# Substitutions in an antibody Fv against a halobacterial output domain-containing protein

The target was a halobacterial output domain-containing protein: MSDSSEDGPTYHYTFDPSLQDPVYDVVETIADLEGVEVDELPSVHETVDGMVDNVFSNPPAPEAQVEVSFTYAGYRIRLHQDGNATFIKVA

The starting antibody Fv, numbered sequentially along each chain, was: VH: QVQLVQSGAEVKKPGSSVKVSCKASGGRVSRAVIHWVRQAPGQGLEYLGYIKFYNGKTNYNEKFKGRVTITADKSTSTAYMELSSLRSEDTAVYYCARAKSSISPHSLAYWGQGTMVTVSS VL: DVVMTQSPLSLPVTLGQPASISCRSSQSLVDSNGNTQLYWFQQRPGQSPRRLIYKASRRSSGVPDRFSGSGSGTDFTLKISRVEAEDVGVYYCMQGLQDPLTFGQGTKLEIK

Predicted complex (target, then binder):
């Protein structure tokens, strides 16, 4: 149960959108935050399908300001098309 | 599984150069950060520098600035370390090492088998 | 450069007894996310270094639980609860916070 009144800290990251692998960026970031290796985290494909990858593989016009949100590995993640991201630890 | 396989031992004369290769496989090689570390006989570990595969950016230990060049070839998944103007004190085993994650690139989780470079007249 | 200082540099140990290796950094190794960028490596005779501990206290995969890391800030310890013959080798601490990466001098563990 994620308790919104008990949400943990928020972490801010800026990814390189030209690498066009935002799901991998998310997995690596959570591994770093948790102090674990990438292969110790739950499978991301069971949580996130190809939709996140598709949104960023053809970058939208800058004025579109596309942002995608989802929950994975105990974090609420928001990814902006410009590479800015936030990770909120949820219980 | 991540593997780092290095080129074979070399014997060099003072004043020459050596280029050691490190072929990476497994994981996301395109995001790899390859580090170079050396160890003279009977001595400790000494850091040389790194290269990021995805953008070619390097960082060198100032102690070796001007003599060490680190490069990468994405098409062959191979990093190279070249040391010029060799001296007898450059005799060492040269290792490449790699982190599991590009976010924590300094966590040297994987090591190559080492390449002995001997500098003698 | 961040200076890493190990003690002792030579550590003779009786089989089955505990061993403890100290590492001190010239500055804090805590990064902006609160992780401690301190690592321990084991180098057995004739082999490449092997990472034992990352982020000060986390054991790498395949490392026996008799190895543990502790400490924070500038003072760190690697402990072996019961030394076995296969533990012979040189142990290095390393900081991963600032470029260039720097290693301690190494601690040679021997069975006496």
């Amino acid at each position: 149960m994620s308790d919104s009144s008990e949400d943990g800290p928020t972490y801010h990251y800026t990814f390189d959108p030209s690498l066009q692998d935002p799901v991998y960026d998310v997995v690596e970031t959570i591994a770093d935050l948790e102090g674990v290796e990438v292969d110790e985290l739950p499978s991301v494909h069971e949580t996130v399908d190809g939709m996140v990858d598709n949104v960023f593989s053809n970058p939208p016009a800058p004025e579109a300001q596309v942002e995608v949100s989802f929950t994975y590995a105990g974090y609420r993640i928001r990814l902006h098309q410009d590479g800015n991201a936030t990770f909120i630890k949820v219980a | 599984q991540v593997q780092l396989v290095q080129s074979g031992a070399e014997v060099k004369k003072p004043g020459s150069s050596v280029k050691v290769s490190c072929k990476a496989s497994g994981g996301r090689v395109s995001r790899a950060v390859i580090h170079w570390v050396r160890q003279a006989p009977g001595q400790g570990l000494e850091y040389l520098g790194y290269i990021k595969f995805y953008n070619g950016k390097t960082n060198y230990n100032e102690k070796f600035k001007g003599r060490v060049t680190i490069t990468a070839d994405k098409s062959t998944s191979t990093a190279y370390m070249e040391l010029s103007s060799l001296r007898s004190e450059d005799t060492a085993v040269y290792y490449c090492a790699r982190a599991k994650s590009s976010i924590s690139p300094h966590s040297l989780a994987y090591w190559g088998q080492g390449t002995m470079v001997t500098v003698s007249s | 450069d961040v200076v890493m200082t190990q003690s002792p540099l030579s550590l003779p140990v009786t089989l089955g007894q505990p061993a403890s290796i100290s590492c001190r950094s010239s500055q804090s190794l805590v990064d902006s996310n609160g992780n401690t960028q301190l690592y321990w490596f084991q180098q057995r005779p004739g082999q490449s270094p092997r990472r034992l501990i990352y982020k000060a206290s986390r054991r790498s995969s395949g490392v026996p639980d008799r190895f543990s890391g502790s400490g924070s800030g500038t003072d760190f310890t690697l402990k072996i609860s019961r030394v076995e013959a296969e533990d012979v080798g040189v142990y290095y601490c390393m900081q991963g916070l600032q470029d260039p990466l720097t290693f301690g001098q190494g601690t040679k563990l021997e069975i006496k």

All structures and binding outcomes described here were computed, and none was measured.

## H:S102Y

The first substitution replaced H:Ser102 in CDR-H3, which only grazed target Glu28. (H: and L: mark the binder's heavy and light chains; unprefixed residues belong to the target.) Variant H:S102Y behaved as an improved binder in the prediction and became the best design so far. The tyrosine lay against Leu19 and Asp25 and hydrogen-bonded to Asp25 and the Asp16 backbone, probably exploiting a surface beyond serine's reach.

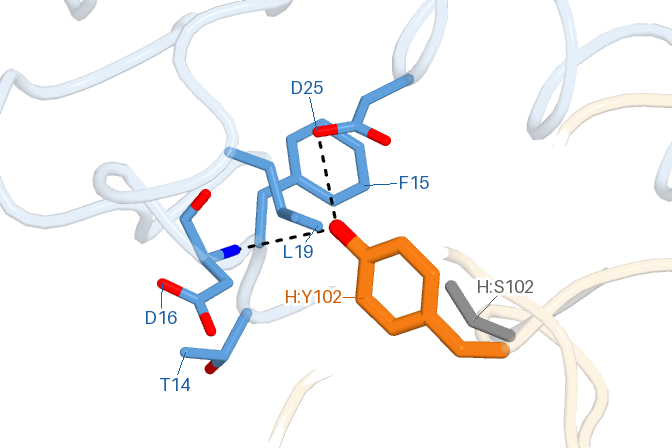
H:S102Y with the old side chain in gray, the new one in orange, and target residues including Asp16, Leu19 and Asp25 in blue. Each close-up shows one of several predicted models, with close polar atoms joined by dashes; some don't hold up in repeat predictions, and the text doesn't count them.

## H:K100R

H:Lys100, also in CDR-H3, formed a salt bridge with Glu37. Once H:K100R was introduced, the predicted interaction strengthened, and the substitution was carried forward. The arginine paired with helical Glu28 instead, while H:Arg31 gained a hydrogen bond to the Gln20 backbone. With one salt bridge traded for another, the contacts offered no firm explanation for the gain.

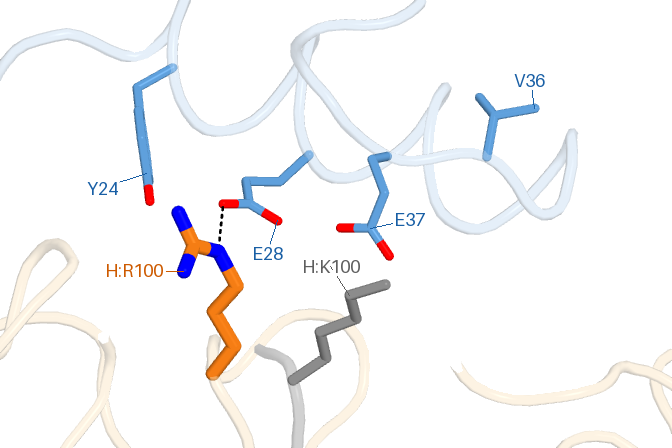
H:K100R with target Tyr24, Glu28, Val36 and Glu37.

## H:Y102A

H:Tyr102 now rested against Phe15, Asp16, Leu19 and Asp25, keeping its hydrogen bonds. When H:Y102A was modeled, the complex was severely destabilized, and tyrosine was retained. The binder could no longer be placed reliably on the target. A methyl group presumably replaced neither the ring's packing nor its polar tip.

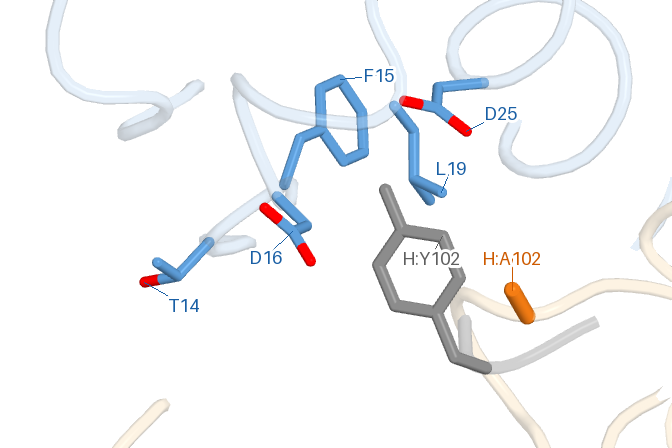
H:Y102A with target Phe15, Asp16, Leu19 and Asp25.

## H:R31Q

In CDR-H1, H:Arg31 touched Leu19 and Tyr24, hydrogen-bonded to the Gln20 and Asp21 backbones, and formed a salt bridge with Asp25. Carrying H:R31Q, the binder was predicted to be weaker than the best design so far, and was set aside. Of those contacts, glutamine kept only Tyr24. A shorter, neutral side chain seemed less suited to this acidic stretch.

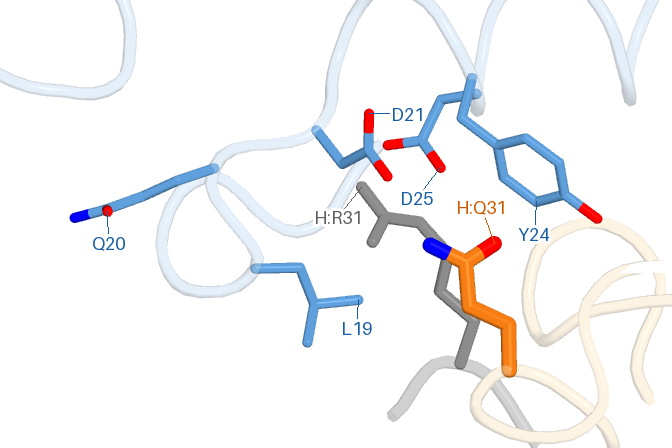
H:R31Q with target Leu19, Gln20, Asp21, Tyr24 and Asp25.

## H:Y102F and L:N35P

This variant removed the hydroxyl from H:Tyr102, the partner of Asp16 and Asp25, and put proline in place of L:Asn35, which brushed Leu33 from CDR-L1. With both substitutions, computed affinity fell sharply, and neither was kept. No dependable binding geometry emerged. Lost hydrogen bonds, a loop distorted by proline, or both could have been responsible.

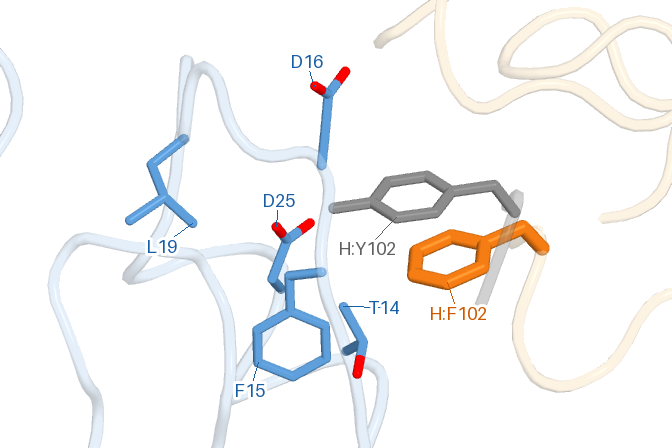
H:Y102F with target Phe15, Asp16, Leu19 and Asp25.

## L:N33D

L:Asn33 in CDR-L1 met a target strand, touching Tyr11 and hydrogen-bonding to the His12 backbone. Modeled in complex with the target, the L:N33D variant appeared a much weaker binder and was dropped. Aspartate touched His12 without the hydrogen bond, and H:Arg31 lost its backbone bonds too. The likely difference was that an amide can donate a hydrogen bond, whereas a carboxylate cannot and also brings negative charge to an acidic target.

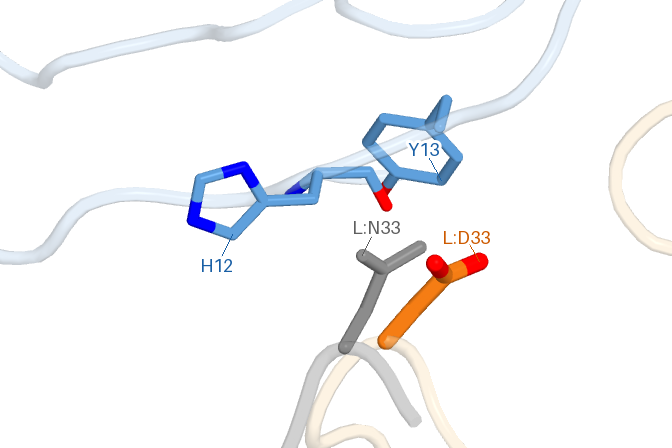
L:N33D with target His12 and Tyr13.

## H:Y54V and L:S61R

H:Tyr54 in CDR-H2 leaned on Asp16 and Leu19, while L:Ser61 in CDR-L2 scarcely reached Glu37. The variant with H:Y54V and L:S61R behaved as a compromised binder in the model and was not retained. Valine kept Leu19 but lost Asp16, and the arginine gained a salt bridge to Glu40 and a main-chain hydrogen bond with Gly35. H:Ile103 also exchanged Thr29 for Asp25. Losing the ring may have outweighed the new bonds, although the two substitutions were not separated.

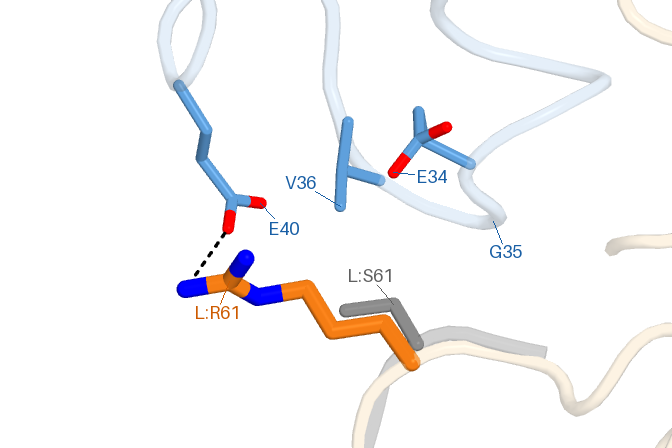
L:S61R with target Glu34, Gly35, Val36 and Glu40.

## H:Y54R and H:Y102F

Both tyrosines replaced here touched Asp16 and Leu19. Once H:Y54R and H:Y102F were introduced, the predicted interaction weakened greatly, leaving the best design so far unchanged. The model found no convincing placement. Both variants containing H:Y102F had fared this way, which suggested a role for the hydroxyl, but each carried a second substitution that could have done the damage.

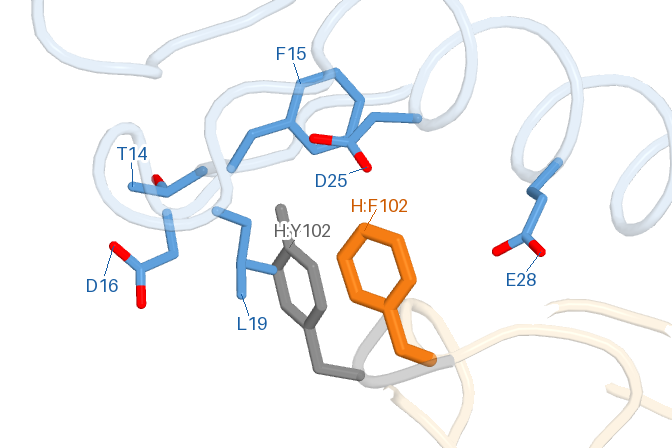
H:Y102F with target Phe15, Asp16, Leu19, Asp25 and Glu28.

## H:S104N and L:N35F

H:Ser104 in CDR-H3 hydrogen-bonded to Asp32, and L:Asn35 made only glancing contact with Leu33. When H:S104N and L:N35F were modeled together, the complex was stabilized, and both were carried forward. The new asparagine preserved the bond to Asp32, while the phenylalanine settled against Tyr11 and Leu33. Covering these hydrophobic side chains was a plausible source of the gain, though neither substitution was tested alone.

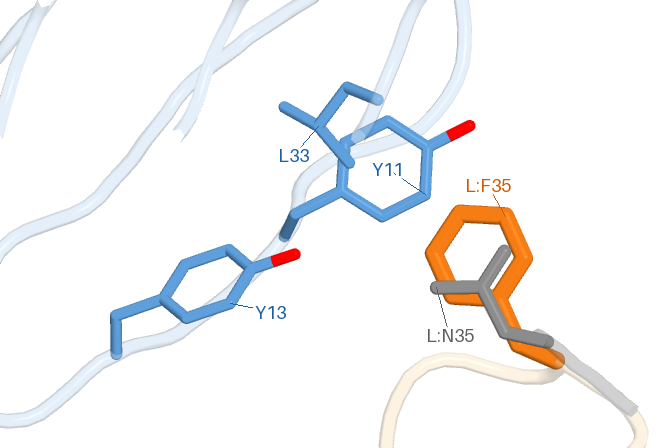
L:N35F with target Tyr11, Tyr13 and Leu33.

## H:R31N and L:Y54R

H:Arg31 still engaged the stretch from Leu19 to Asp25, whereas framework residue L:Tyr54 merely skirted Asp32 and Gly35. Carrying H:R31N and L:Y54R, the binder was predicted to be weaker than the best design so far, and the pair was discarded. Asparagine touched Tyr24 and hydrogen-bonded to Asp25. The new arginine made a salt bridge to Asp32 and bonded to its backbone, while L:Lys55 lost its own bond to that backbone. These gains perhaps failed to offset the loss of H:Arg31.

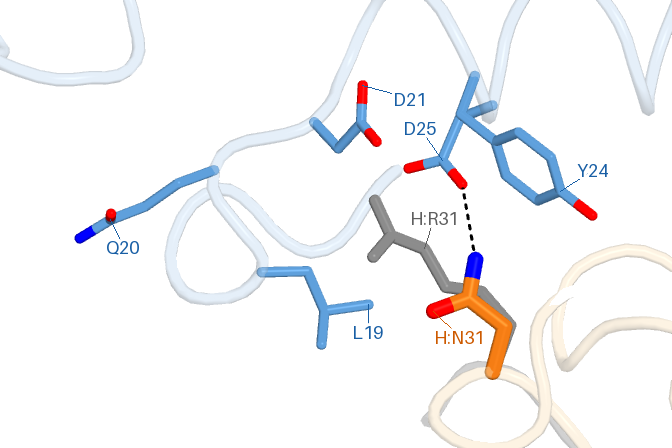
H:R31N with target Leu19, Gln20, Asp21, Tyr24 and Asp25.

## H:R100K

H:Arg100, paired with Glu28, was returned to lysine. With H:R100K, computed affinity held about steady, and arginine stayed. Lysine resumed its salt bridge to Glu37, and H:Arg31 traded its backbone bonds for a salt bridge to Asp21 and packing against Asp25 and Glu28. Arginine's earlier advantage was not evident in this background, possibly because the surrounding interface had changed.

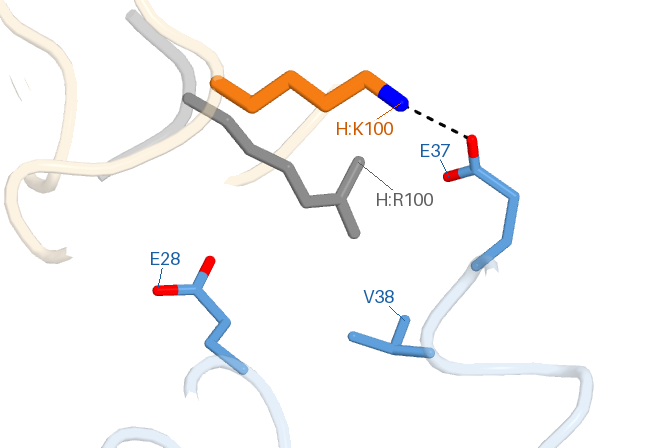
H:R100K with target Glu28, Glu37 and Val38.

## H:R100E

This substitution reversed the charge of H:Arg100, opposite Glu28. Modeled with the target, the H:R100E variant seemed no different as a binder and was not adopted. Glutamate hardly contacted Glu28, and H:Arg31 rearranged as it had with lysine. A salt bridge from this position therefore appeared dispensable here, perhaps because H:Arg31 compensated.

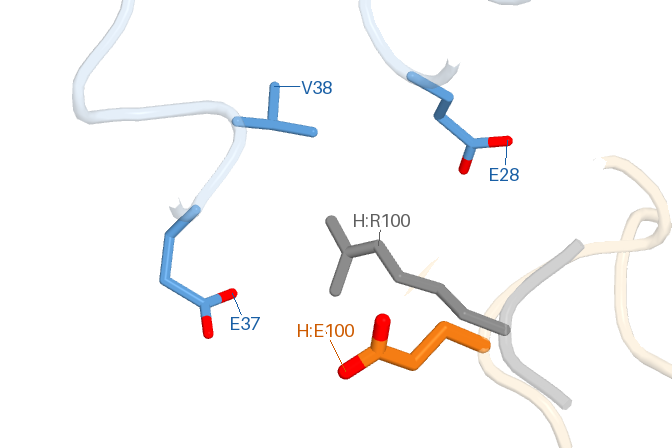
H:R100E with target Glu28, Glu37 and Val38.

## H:Y54F

H:Tyr54 lay against Asp16 and Leu19. Variant H:Y54F behaved in the prediction as a binder equivalent to the best design so far, which kept its tyrosine. Phenylalanine preserved both contacts, implying that the ring sufficed and the hydroxyl added little.

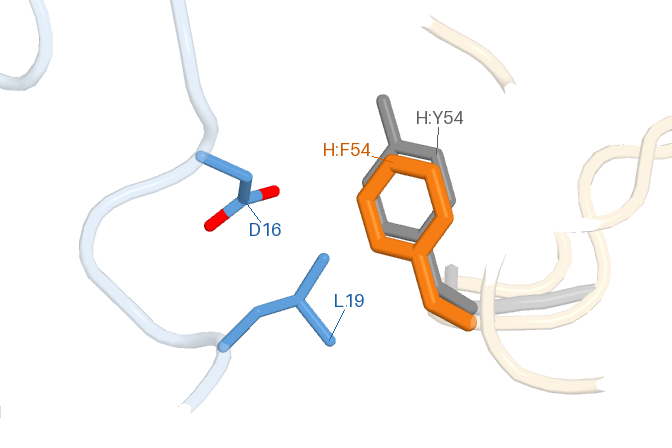
H:Y54F with target Asp16 and Leu19.

## H:R100K and H:N104R

H:Arg100 paired with Glu28, and H:Asn104 hydrogen-bonded to Asp32. Once H:R100K and H:N104R were introduced, the modeled interaction weakened markedly, and the variant was rejected. Lysine formed salt bridges with Glu37 and Asp39, and arginine with Asp32, but the binder shifted and H:Tyr54 lost Asp16. Because H:R100K alone had been neutral, the cost probably came from H:N104R or the combination. The bulky guanidinium group may not have fitted without displacing the binder.

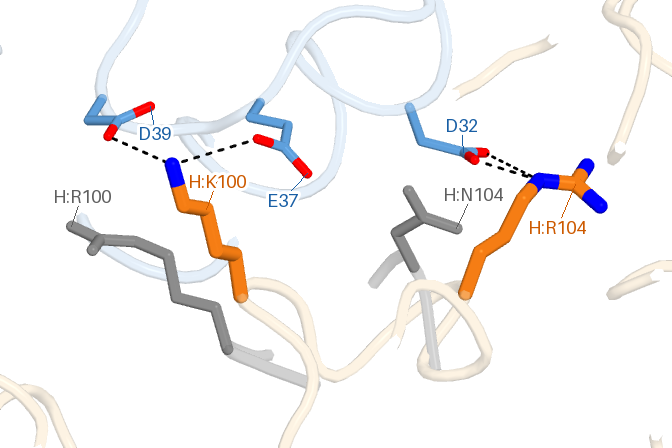
H:R100K and H:N104R with target Asp32, Glu37 and Asp39.

## L:N33G

L:Asn33 still touched Tyr11 and bonded to the His12 backbone. When L:N33G was modeled, the complex was strongly destabilized, so asparagine remained. Glycine made no lasting contact, and the links from H:Tyr54 to Asp16 and from L:Lys55 to the Asp32 backbone disappeared. Together with L:N33D, this pointed to a need for the amide itself, since added charge could not explain both results.

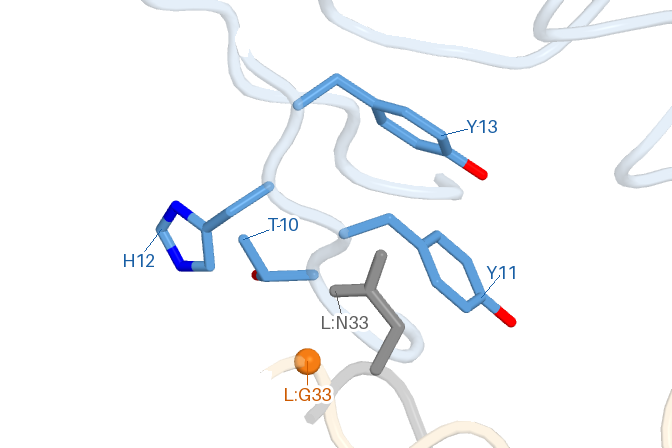
L:N33G with target Thr10, Tyr11, His12 and Tyr13.

## H:N104K

H:Asn104 supplied a hydrogen bond to Asp32. Carrying H:N104K, the binder was predicted to be about as strong as the best design so far and did not replace it. Lysine formed a salt bridge with Asp32 and a hydrogen bond with Tyr13, packing against both. The cost of desolvating and ordering a long, charged side chain may have canceled these gains.

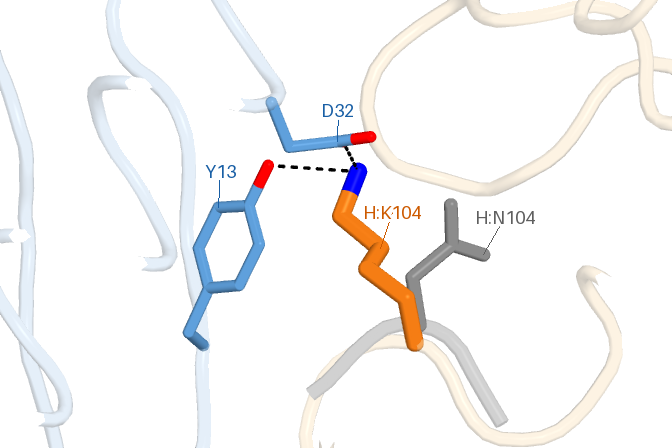
H:N104K with target Tyr13 and Asp32.

## The final design

The best design overall combined H:K100R, H:S102Y, H:S104N and L:N35F: VH: QVQLVQSGAEVKKPGSSVKVSCKASGGRVSRAVIHWVRQAPGQGLEYLGYIKFYNGKTNYNEKFKGRVTITADKSTSTAYMELSSLRSEDTAVYYCARARSYINPHSLAYWGQGTMVTVSS VL: DVVMTQSPLSLPVTLGQPASISCRSSQSLVDSNGFTQLYWFQQRPGQSPRRLIYKASRRSSGVPDRFSGSGSGTDFTLKISRVEAEDVGVYYCMQGLQDPLTFGQGTKLEIK

It was predicted to bind far better than the starting Fv, with moderate confidence in the modeled interface.

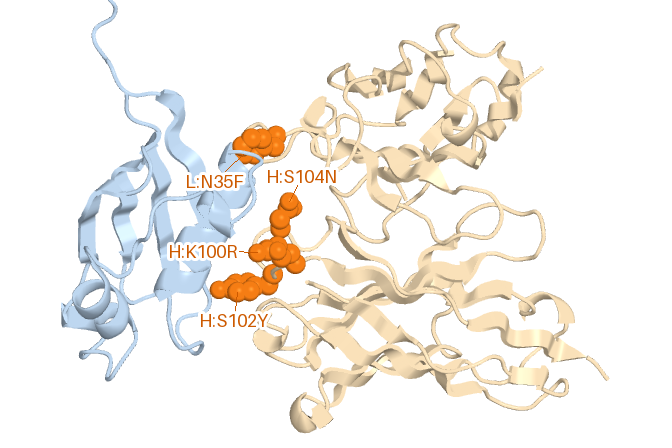
The whole final complex, with the target in pale blue, the binder in pale orange and the side chains that differ from the start as orange spheres.

## What the predictions favored

The predictions favored a binder that combined aromatic packing with well-placed polar groups on this acidic target. The clearest preferences were for H:Tyr102 among Phe15, Asp16, Leu19 and Asp25, for the amide of L:Asn33 at the His12 backbone, and for the long, positive H:Arg31 beside Asp25. Paired substitutions gave less direct support for L:Phe35 over Tyr11 and Leu33, and for a ring at H:54, where tyrosine and phenylalanine served equally. H:Arg28, H:Ile103, L:Lys55 and L:Arg58 also contacted the target but were never varied.

H:100 ultimately tolerated either charge, and H:104 accepted asparagine or lysine opposite Asp32. The predictions disfavored truncating H:Tyr102 and possibly removing its hydroxyl, replacing L:Asn33 with aspartate or glycine, exchanging H:Arg31 for a neutral amide, and placing arginine at H:104, at least alongside H:Lys100. Despite the target's many carboxylates, extra salt bridges were no reliable route to stronger predicted binding.